# Shaping a nanobody interface with a DUF6504 domain-containing protein

The target is a DUF6504 domain-containing protein from Bacillota.

Target sequence: MRLVDRPISVAAPGGRPAAFTWRGRTLTVGAVLEVWADTGEWWRGEPEKIFYRLTAAGGLYELYFEPSSAGWHLYKVYD

Starting nanobody, numbered sequentially rather than by an antibody scheme: QVQLQESGGGLVQAGGSLRLSCAASGSDISDAIAGWYRQAPGKQREFVAISIGRFIYYAGSVKGRFTISRDNAKNTVYLQMNSLEPEDTAVYYCNVQALLNNYWGQGTQVTVSA

Here is the predicted structure of the unmutated complex.
């Protein structure tokens, strides 16, 4: 497992990730295994994150969407 | 590519209501992530509301007062703003994420007077 936490582009029709870009390549999502939300430390103004654990290209990844920035991040890579 | 046109901003007294519209052209946005953000003078742009799949999230400062909604037949996203306060004064931006791209409107000014 590697912690990455870097901005990425994600195609998420209906709010469900279907593809994302990483290191110049577009990876097609095979299955979304788990979805959860983390409200962070709301008393400090930390933004919510919506996490997705998913498969792509034979690997396991965790992405998150951050409403405050309208942005997606690649959070973890399990290699 | 998607083009976004916001409308519905203006001047309103505290306690009043406005409805912002974000009309999209160039692509159907029914399945897109859509949201509203705002930027007051001298401040960073802040999240207001977002629709992602079946989920809707609001910033704590607007929850209970603002409602995001869609009219897919008109390819339009709305923000209904009730019980407006002077602190809601900002330029409001529509955001739509379709495919691998993130689109922003030009913004519409909302000014709430005491």
């Amino acid at each position: 497992m590697r912690l990455v936490d870097r901005p990425i582009s994600v195609a998420a029709p209906g709010g469900r990730p279907a593809a994302f870009t990483w290191r110049g390549r577009t990876l097609t999502v095979g299955a979304v295994l788990e979805v959860w939300a983390d409200t962070g430390e709301w008393w400090r103004g930390e933004p919510e994150k919506i996490f997705y654990r998913l498969t792509a290209a034979g690997g396991l990844y965790e992405l998150y969407f951050e409403p405050s920035s309208a942005g997606w991040h690649l959070y973890k890579v399990y290699d | 590519q998607v083009q976004l046109q916001e409308s519905g901003g203006g001047l309103v007294q505290a306690g009043g209501s406005l409805r912002l519209s974000c009309a999209a052209s160039g692509s159907d946005i029914s399945d897109a992530i859509a949201g509203w953000y705002r930027q007051a003078p001298g401040k960073q742009r802040e999240f207001v509301a977002i629709s992602i799949g079946r989920f809707i999230y609001y910033a704590g400062s607007v929850k209970g007062r603002f409602t995001i909604s869609r009219d897919n037949a008109k390819n339009t996203v709305y923000l209904q703003m009730n019980s407006l306060e002077p602190e809601d004064t900002a330029v409001y931006y529509c955001n739509v994420q379709a495919l691998l791209n993130n689109y922003w409107g030009q913004g519409t000014q909302v000014t709430v007077s005491a």

All structures and binding changes described here are computed predictions, not measurements.

## The binder's CDR3 and CDR1

The first variant makes the change Asn95→Ser in the binder's CDR3, where asparagine only grazes target Ala70. The substitution is predicted to be neutral with respect to affinity. Serine makes no lasting contact, and binder Asn102 loses its hydrogen bond to the target's Ala70 backbone, suggesting that neither interaction is decisive. The starting design remains the reference, the best design so far and the basis for the next change.

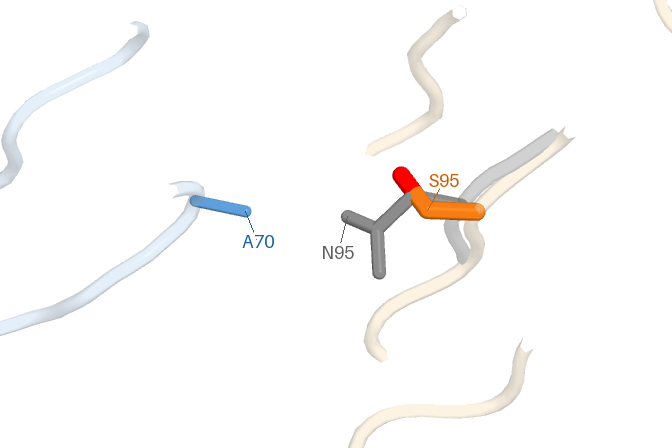
Asn95→Ser beside target Ala70, with the old side chain in gray, the new one in orange and target residues in blue. In every panel, a dashed line is a polar contact in that particular model; the text follows the consensus of the predictions, so the two can differ.

Asp31→Pro alters a CDR1 residue that rests against target Pro13 and shares a backbone hydrogen bond with Gly14. With proline installed, the nanobody is expected to be an inferior binder, and the change is dropped. No reliable binding pose emerges. Proline restricts the backbone and lacks an amide hydrogen, either of which could disturb the pairing with this target loop.

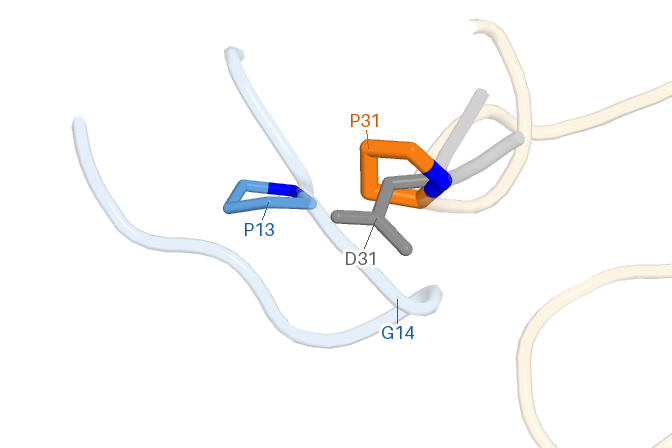
Asp31→Pro near target Pro13 and Gly14.

Leu100→Phe changes a CDR3 side chain lying along the target strand formed by Ser9, Val10 and Ala11. It renders the binder more potent in the prediction. Phenylalanine keeps those contacts and also reaches target Ala19, Phe20 and Thr21, probably because its broad, flat ring can cover nonpolar surface on both strands. This variant becomes the reference.

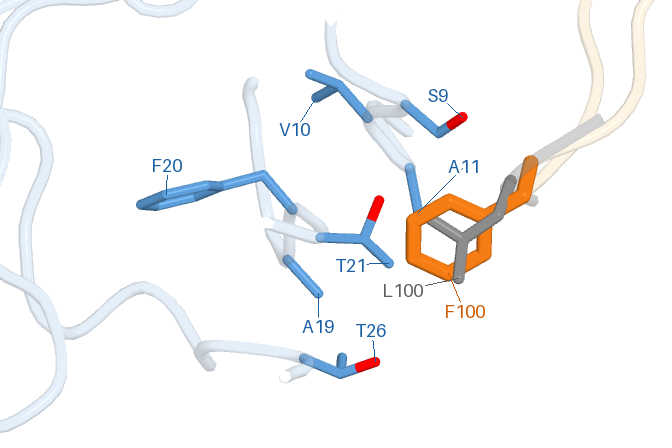
Leu100→Phe against target Ser9 to Ala11, Ala19 to Thr21, and Thr26.

Consider Ile33→Tyr in CDR1, where isoleucine nestles against target Phe65 and Trp72. The change greatly worsens predicted binding and is discarded. The variant cannot be placed on the target with any certainty, so the cause is tentative, but a long, rigid ring may not fit where the compact isoleucine does.

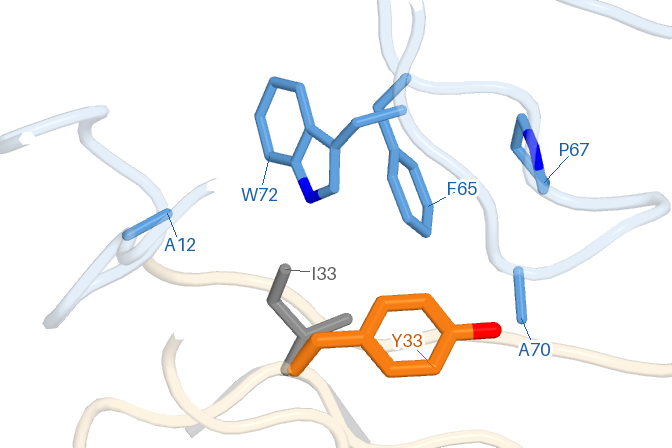
Ile33→Tyr, overlaid on the earlier design's pose, with target Ala12, Phe65, Pro67, Ala70 and Trp72.

## CDR2 and the surface it faces

Gly53→Leu adds a side chain where the binder's CDR2 just brushes target Gly14 and Gly15. Engineered into the reference, the mutation is predicted to loosen binding greatly, and glycine stays. Again there is no dependable pose. The two backbones may pass too close to admit a side chain, or the binder's loop may need a conformation that glycine adopts most easily.

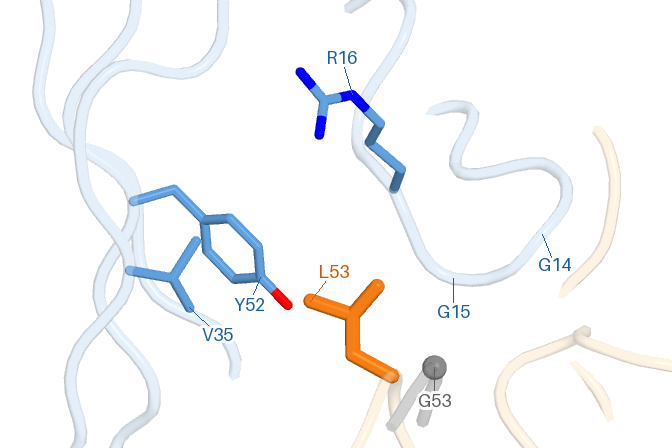
Gly53→Leu near target Gly14, Gly15, Arg16, Val35 and Tyr52.

Tyr57→Ile replaces a CDR2 ring that lies against target Glu48 and Ile50. The variant should, by prediction, bind more tightly than the reference. Isoleucine touches target Pro47 and Ile50, while binder Phe55 takes over from binder Ile52 in contacting target Ile50. A smaller aliphatic group plausibly lets these hydrophobic neighbors settle together more comfortably. Ile57 is carried forward.

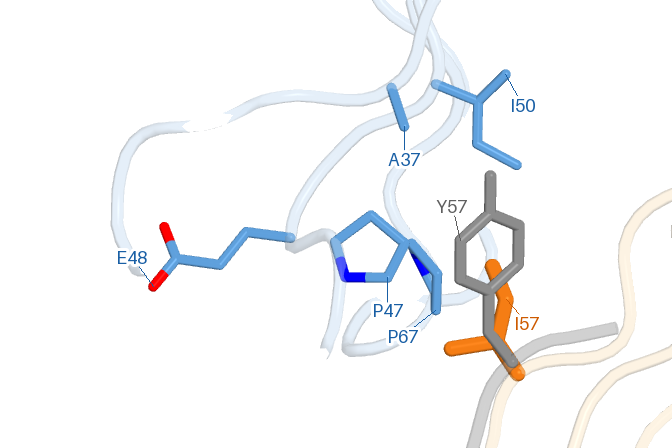
Tyr57→Ile with target Ala37, Pro47, Glu48, Ile50 and Pro67.

The next change, Ile52→His, falls on a binder residue that sits against target Phe65 and Trp72. The substitution reduces predicted affinity. Histidine nevertheless keeps both contacts, adds target Gly15 and Ile50, and forms hydrogen bonds to the Gly15 backbone and to target Tyr52. Burying a polar ring means stripping away its water, and the new bonds may not repay that cost. The reference keeps isoleucine.

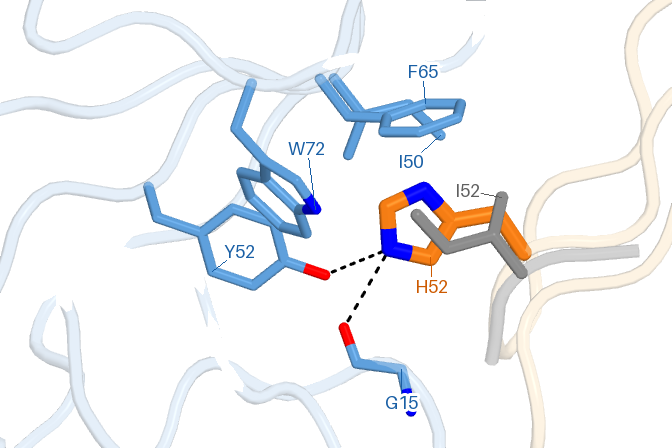
Ile52→His among target Gly15, Ile50, Tyr52, Phe65 and Trp72.

## CDR3 along the target's strands

Phe100→Leu restores the original residue where the binder's ring spans target Ser9 to Ala11 and Ala19 to Thr21. With leucine back, the design is modelled as an inferior binder. Leucine reaches target Ser9 to Ala11 and Thr21 but misses Ala19 and Phe20. A new hydrogen bond from binder Tyr37 to the target's Ala70 backbone apparently cannot offset the reduced coverage, and phenylalanine stays.

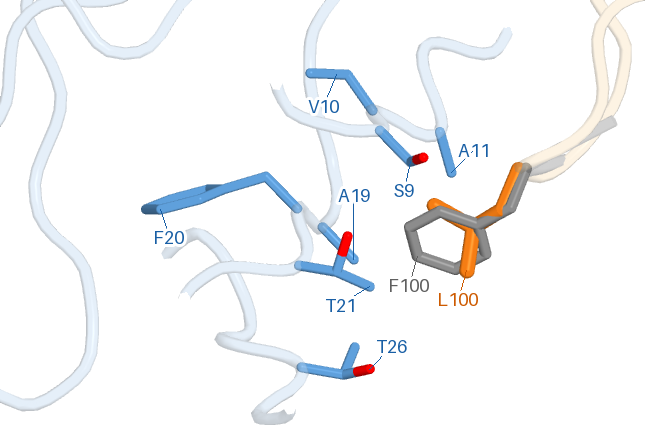
Phe100→Leu beside target Ser9 to Ala11, Ala19 to Thr21, and Thr26.

Phe100→Gln puts a flexible amide in place of the same strand-spanning ring. It renders the binder less potent in the prediction and is set aside. Glutamine hydrogen-bonds with target Ser9 and Thr21 and touches Val10 and Ala11, but it too gives up Ala19 and Phe20. This patch seems to value nonpolar coverage over polar pairing.

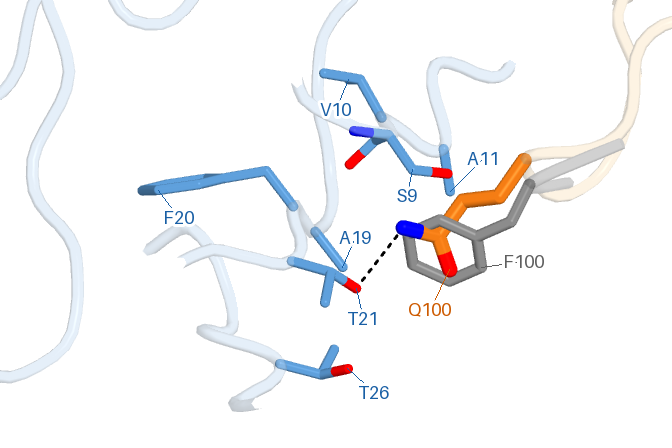
Phe100→Gln beside target Ser9 to Ala11, Ala19 to Thr21, and Thr26.

Consider Phe100→Tyr, which adds only a hydroxyl to the ring covering these strands. It also worsens predicted binding, so the reference is unchanged. Tyrosine retains target Ser9 to Ala11 and Ala19 but loses Phe20 and Thr21. The hydroxyl finds no hydrogen-bonding partner on the target and may push the ring out of position, so aromatic character alone appears insufficient.

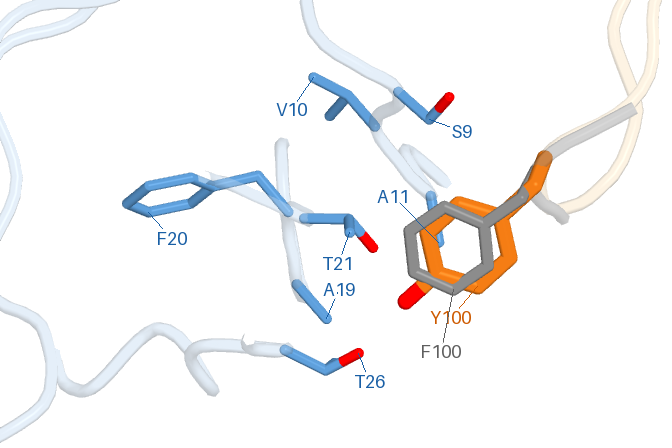
Phe100→Tyr beside target Ser9 to Ala11, Ala19 to Thr21, and Thr26.

Leu99→Gly removes the neighboring CDR3 side chain, which only skims target Val10, Ala11 and Ala12. Introduced into the reference, the mutation is expected to tighten binding. Glycine touches the same residues just as lightly, so its own contacts do not explain the gain. Binder Gln97, however, regains a hydrogen bond to target Trp72 seen in the starting design, hinting that a more pliable loop positions its other residues better. This variant becomes the reference.

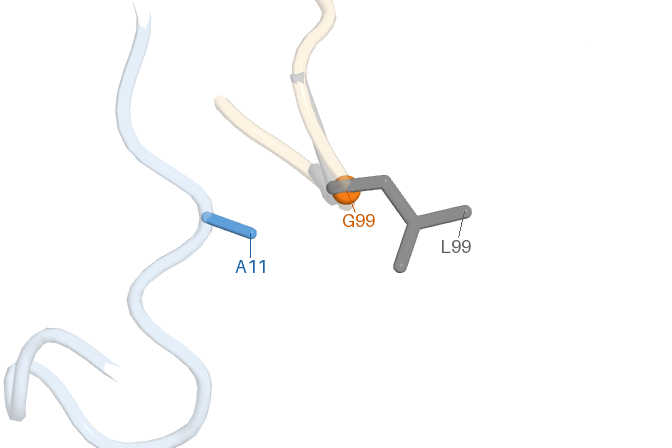
Leu99→Gly near target Ala11.

## Around the target's Phe65 and glycine loop

Ile33→Phe returns to the CDR1 isoleucine, which in the current reference leans on target Trp72. The variant is predicted to bind far less tightly and is not kept. The ring touches target Ala12, Gly15, Phe65 and Trp72, but other contacts shift: binder Phe47 trades target Ser68 for Pro47, and binder Ile57 loses target Pro47. Since tyrosine also fares badly here, bulk is a likelier cause than the hydroxyl. A longer list of contacts need not mean a better fit.

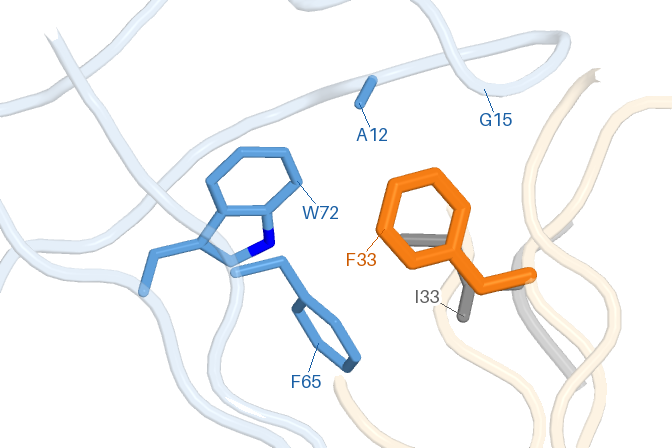
Ile33→Phe among target Ala12, Gly15, Phe65 and Trp72.

Gly53→Ala adds just a methyl group where CDR2 passes lightly by target Gly14 and Gly15. The substitution sharply reduces predicted affinity, and glycine is retained. Alanine presses against target Gly15. Together with the leucine variant, this suggests that even the smallest side chain crowds the target loop or strains the binder's own turn.

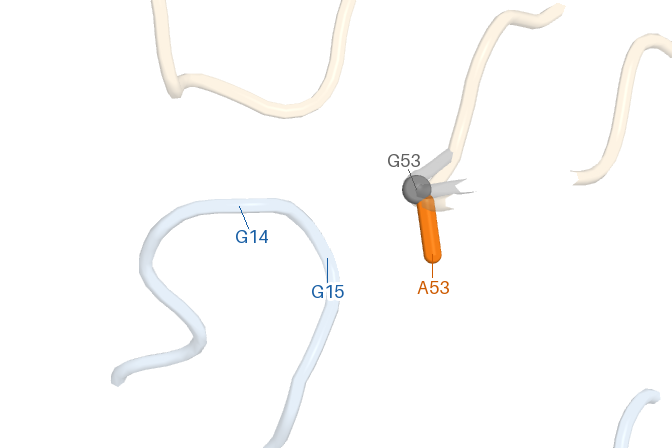
Gly53→Ala next to target Gly14 and Gly15.

Ile50→Thr alters a CDR2 residue of the binder that contacts target Phe65. With threonine installed, the nanobody is predicted to be a far superior binder. Threonine meets target Pro67 instead, and binder Ile57 moves from target Pro47 to Pro67. Binder Phe47 gains target Pro47, and binder Phe55 gains target Ala37. No new hydrogen bond appears, so the benefit may come from a shorter side chain letting the surrounding surfaces close together. Thr50 joins the reference.

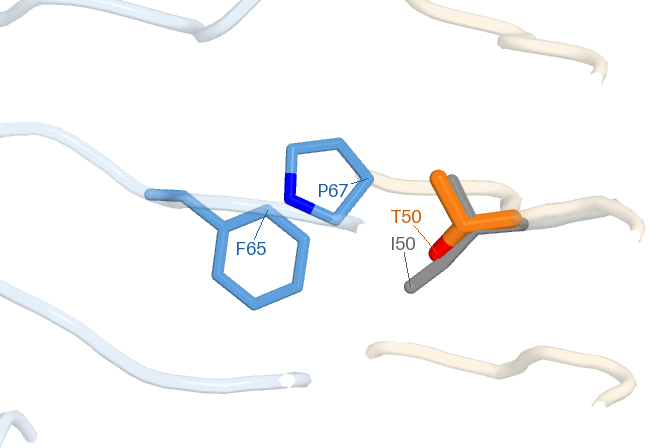
Ile50→Thr beside target Phe65 and Pro67.

Asp31→Asn removes the charge from the binder residue that touches target Pro13 and pairs with the Gly14 backbone. It leaves the binder neither more nor less potent in the prediction. Asparagine preserves both interactions and also rests against Gly14. Taken with the proline variant, this implies that backbone geometry matters more here than charge. The reference keeps aspartate.

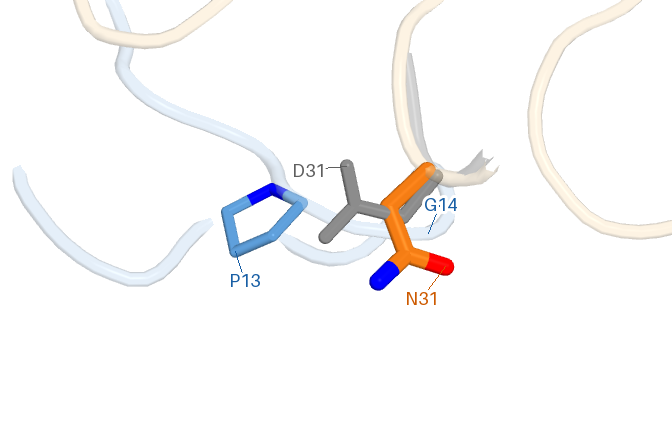
Asp31→Asn with target Pro13 and Gly14.

Consider Thr50→Leu, which enlarges the binder side chain next to target Pro67. It worsens predicted binding, and threonine stays. Leucine reaches target Phe65 as well as Pro67, and binder Gln97 also meets Phe65, but binder Phe47 loses target Ser68 and binder Ile57 loses Pro67. Like isoleucine, leucine may hold its neighbors away from the target, although these variants do not separate size from polarity.

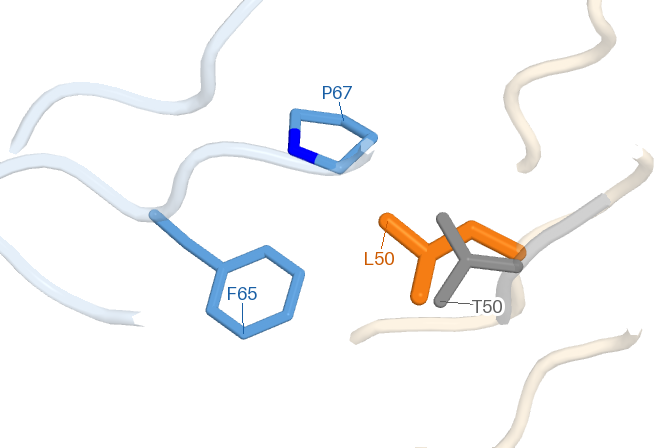
Thr50→Leu beside target Phe65 and Pro67.

## Near the target's Ala70 and Ile50

Asn102→Lys changes a CDR3 residue that hydrogen-bonds to the backbone of target Ala70. Engineered into the reference, the mutation is expected to preserve binding. Lysine keeps that bond, while binder Gln97 switches its backbone partner from target Ala70 to Val10 and binder Trp104 loses contact with Ala70. This region appears to tolerate some rearrangement, but with no clear gain, asparagine is retained.

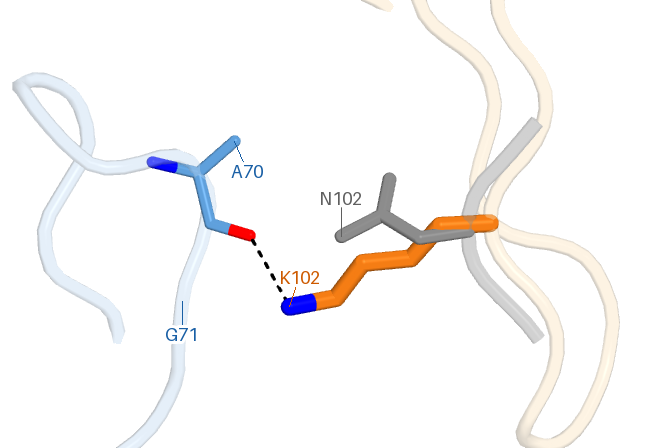
Asn102→Lys near target Ala70 and Gly71.

Ile57→Leu swaps isomers at the CDR2 position touching target Ile50 and Pro67. The variant should bind about as well as the reference, according to the prediction. Leucine keeps target Ile50 and exchanges Pro67 for Glu48, while binder Phe47 loses target Ser68. Either branching pattern seems acceptable in an aliphatic side chain of this size, and isoleucine stays.

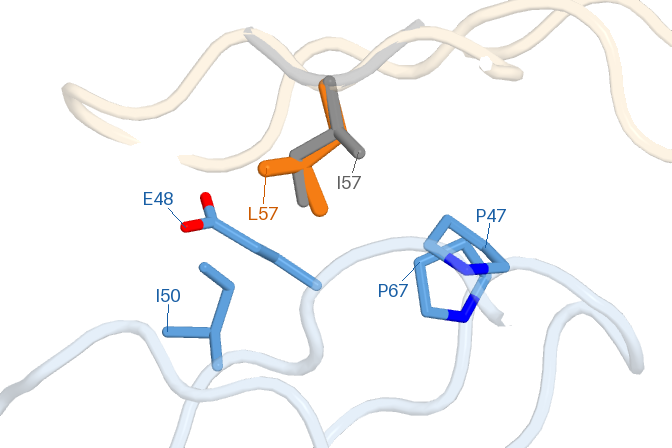
Ile57→Leu with target Pro47, Glu48, Ile50 and Pro67.

## What the target asks of a binder

The best design combines Ile50→Thr, Tyr57→Ile, Leu99→Gly and Leu100→Phe. It is predicted to bind far better than the starting nanobody, with a confidently modelled interface.

Final sequence: QVQLQESGGGLVQAGGSLRLSCAASGSDISDAIAGWYRQAPGKQREFVATSIGRFIIYAGSVKGRFTISRDNAKNTVYLQMNSLEPEDTAVYYCNVQAGFNNYWGQGTQVTVSA

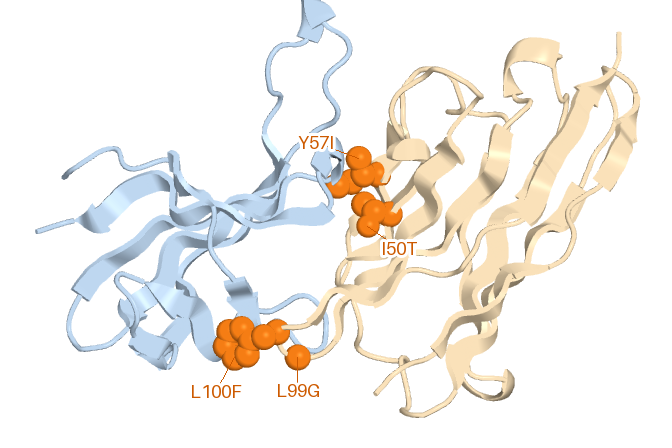
The final complex, with the target in pale blue, the binder in pale orange and the side chains that differ from the start as orange spheres.

The predictions favor a largely hydrophobic interface with side chains sized to their sites. Binder position 100 does best with phenylalanine, spread over the target strands at Ser9 to Ala11 and Ala19 to Phe20, with glycine beside it at 99. Isoleucines at binder positions 33 and 52 suit target Phe65 and Trp72. Near target Pro67, the preference is for a small threonine at binder position 50, with isoleucine or leucine at 57 against target Ile50.

Binder position 31 pairs with the target's Gly14 backbone as either aspartate or asparagine, and position 102 bonds to the Ala70 backbone as either asparagine or lysine. Binder Tyr37, Phe47, Phe55, Gln97 and Trp104 complete the modelled interface, though their preferences are untested.

The predictions argue most strongly against aromatic rings at binder position 33 and against replacing binder Gly53. They also disfavor proline at 31, histidine at 52, larger aliphatic groups at 50, and smaller or more polar replacements for Phe100. On this target, extra contacts or hydrogen bonds are no substitute for a good fit.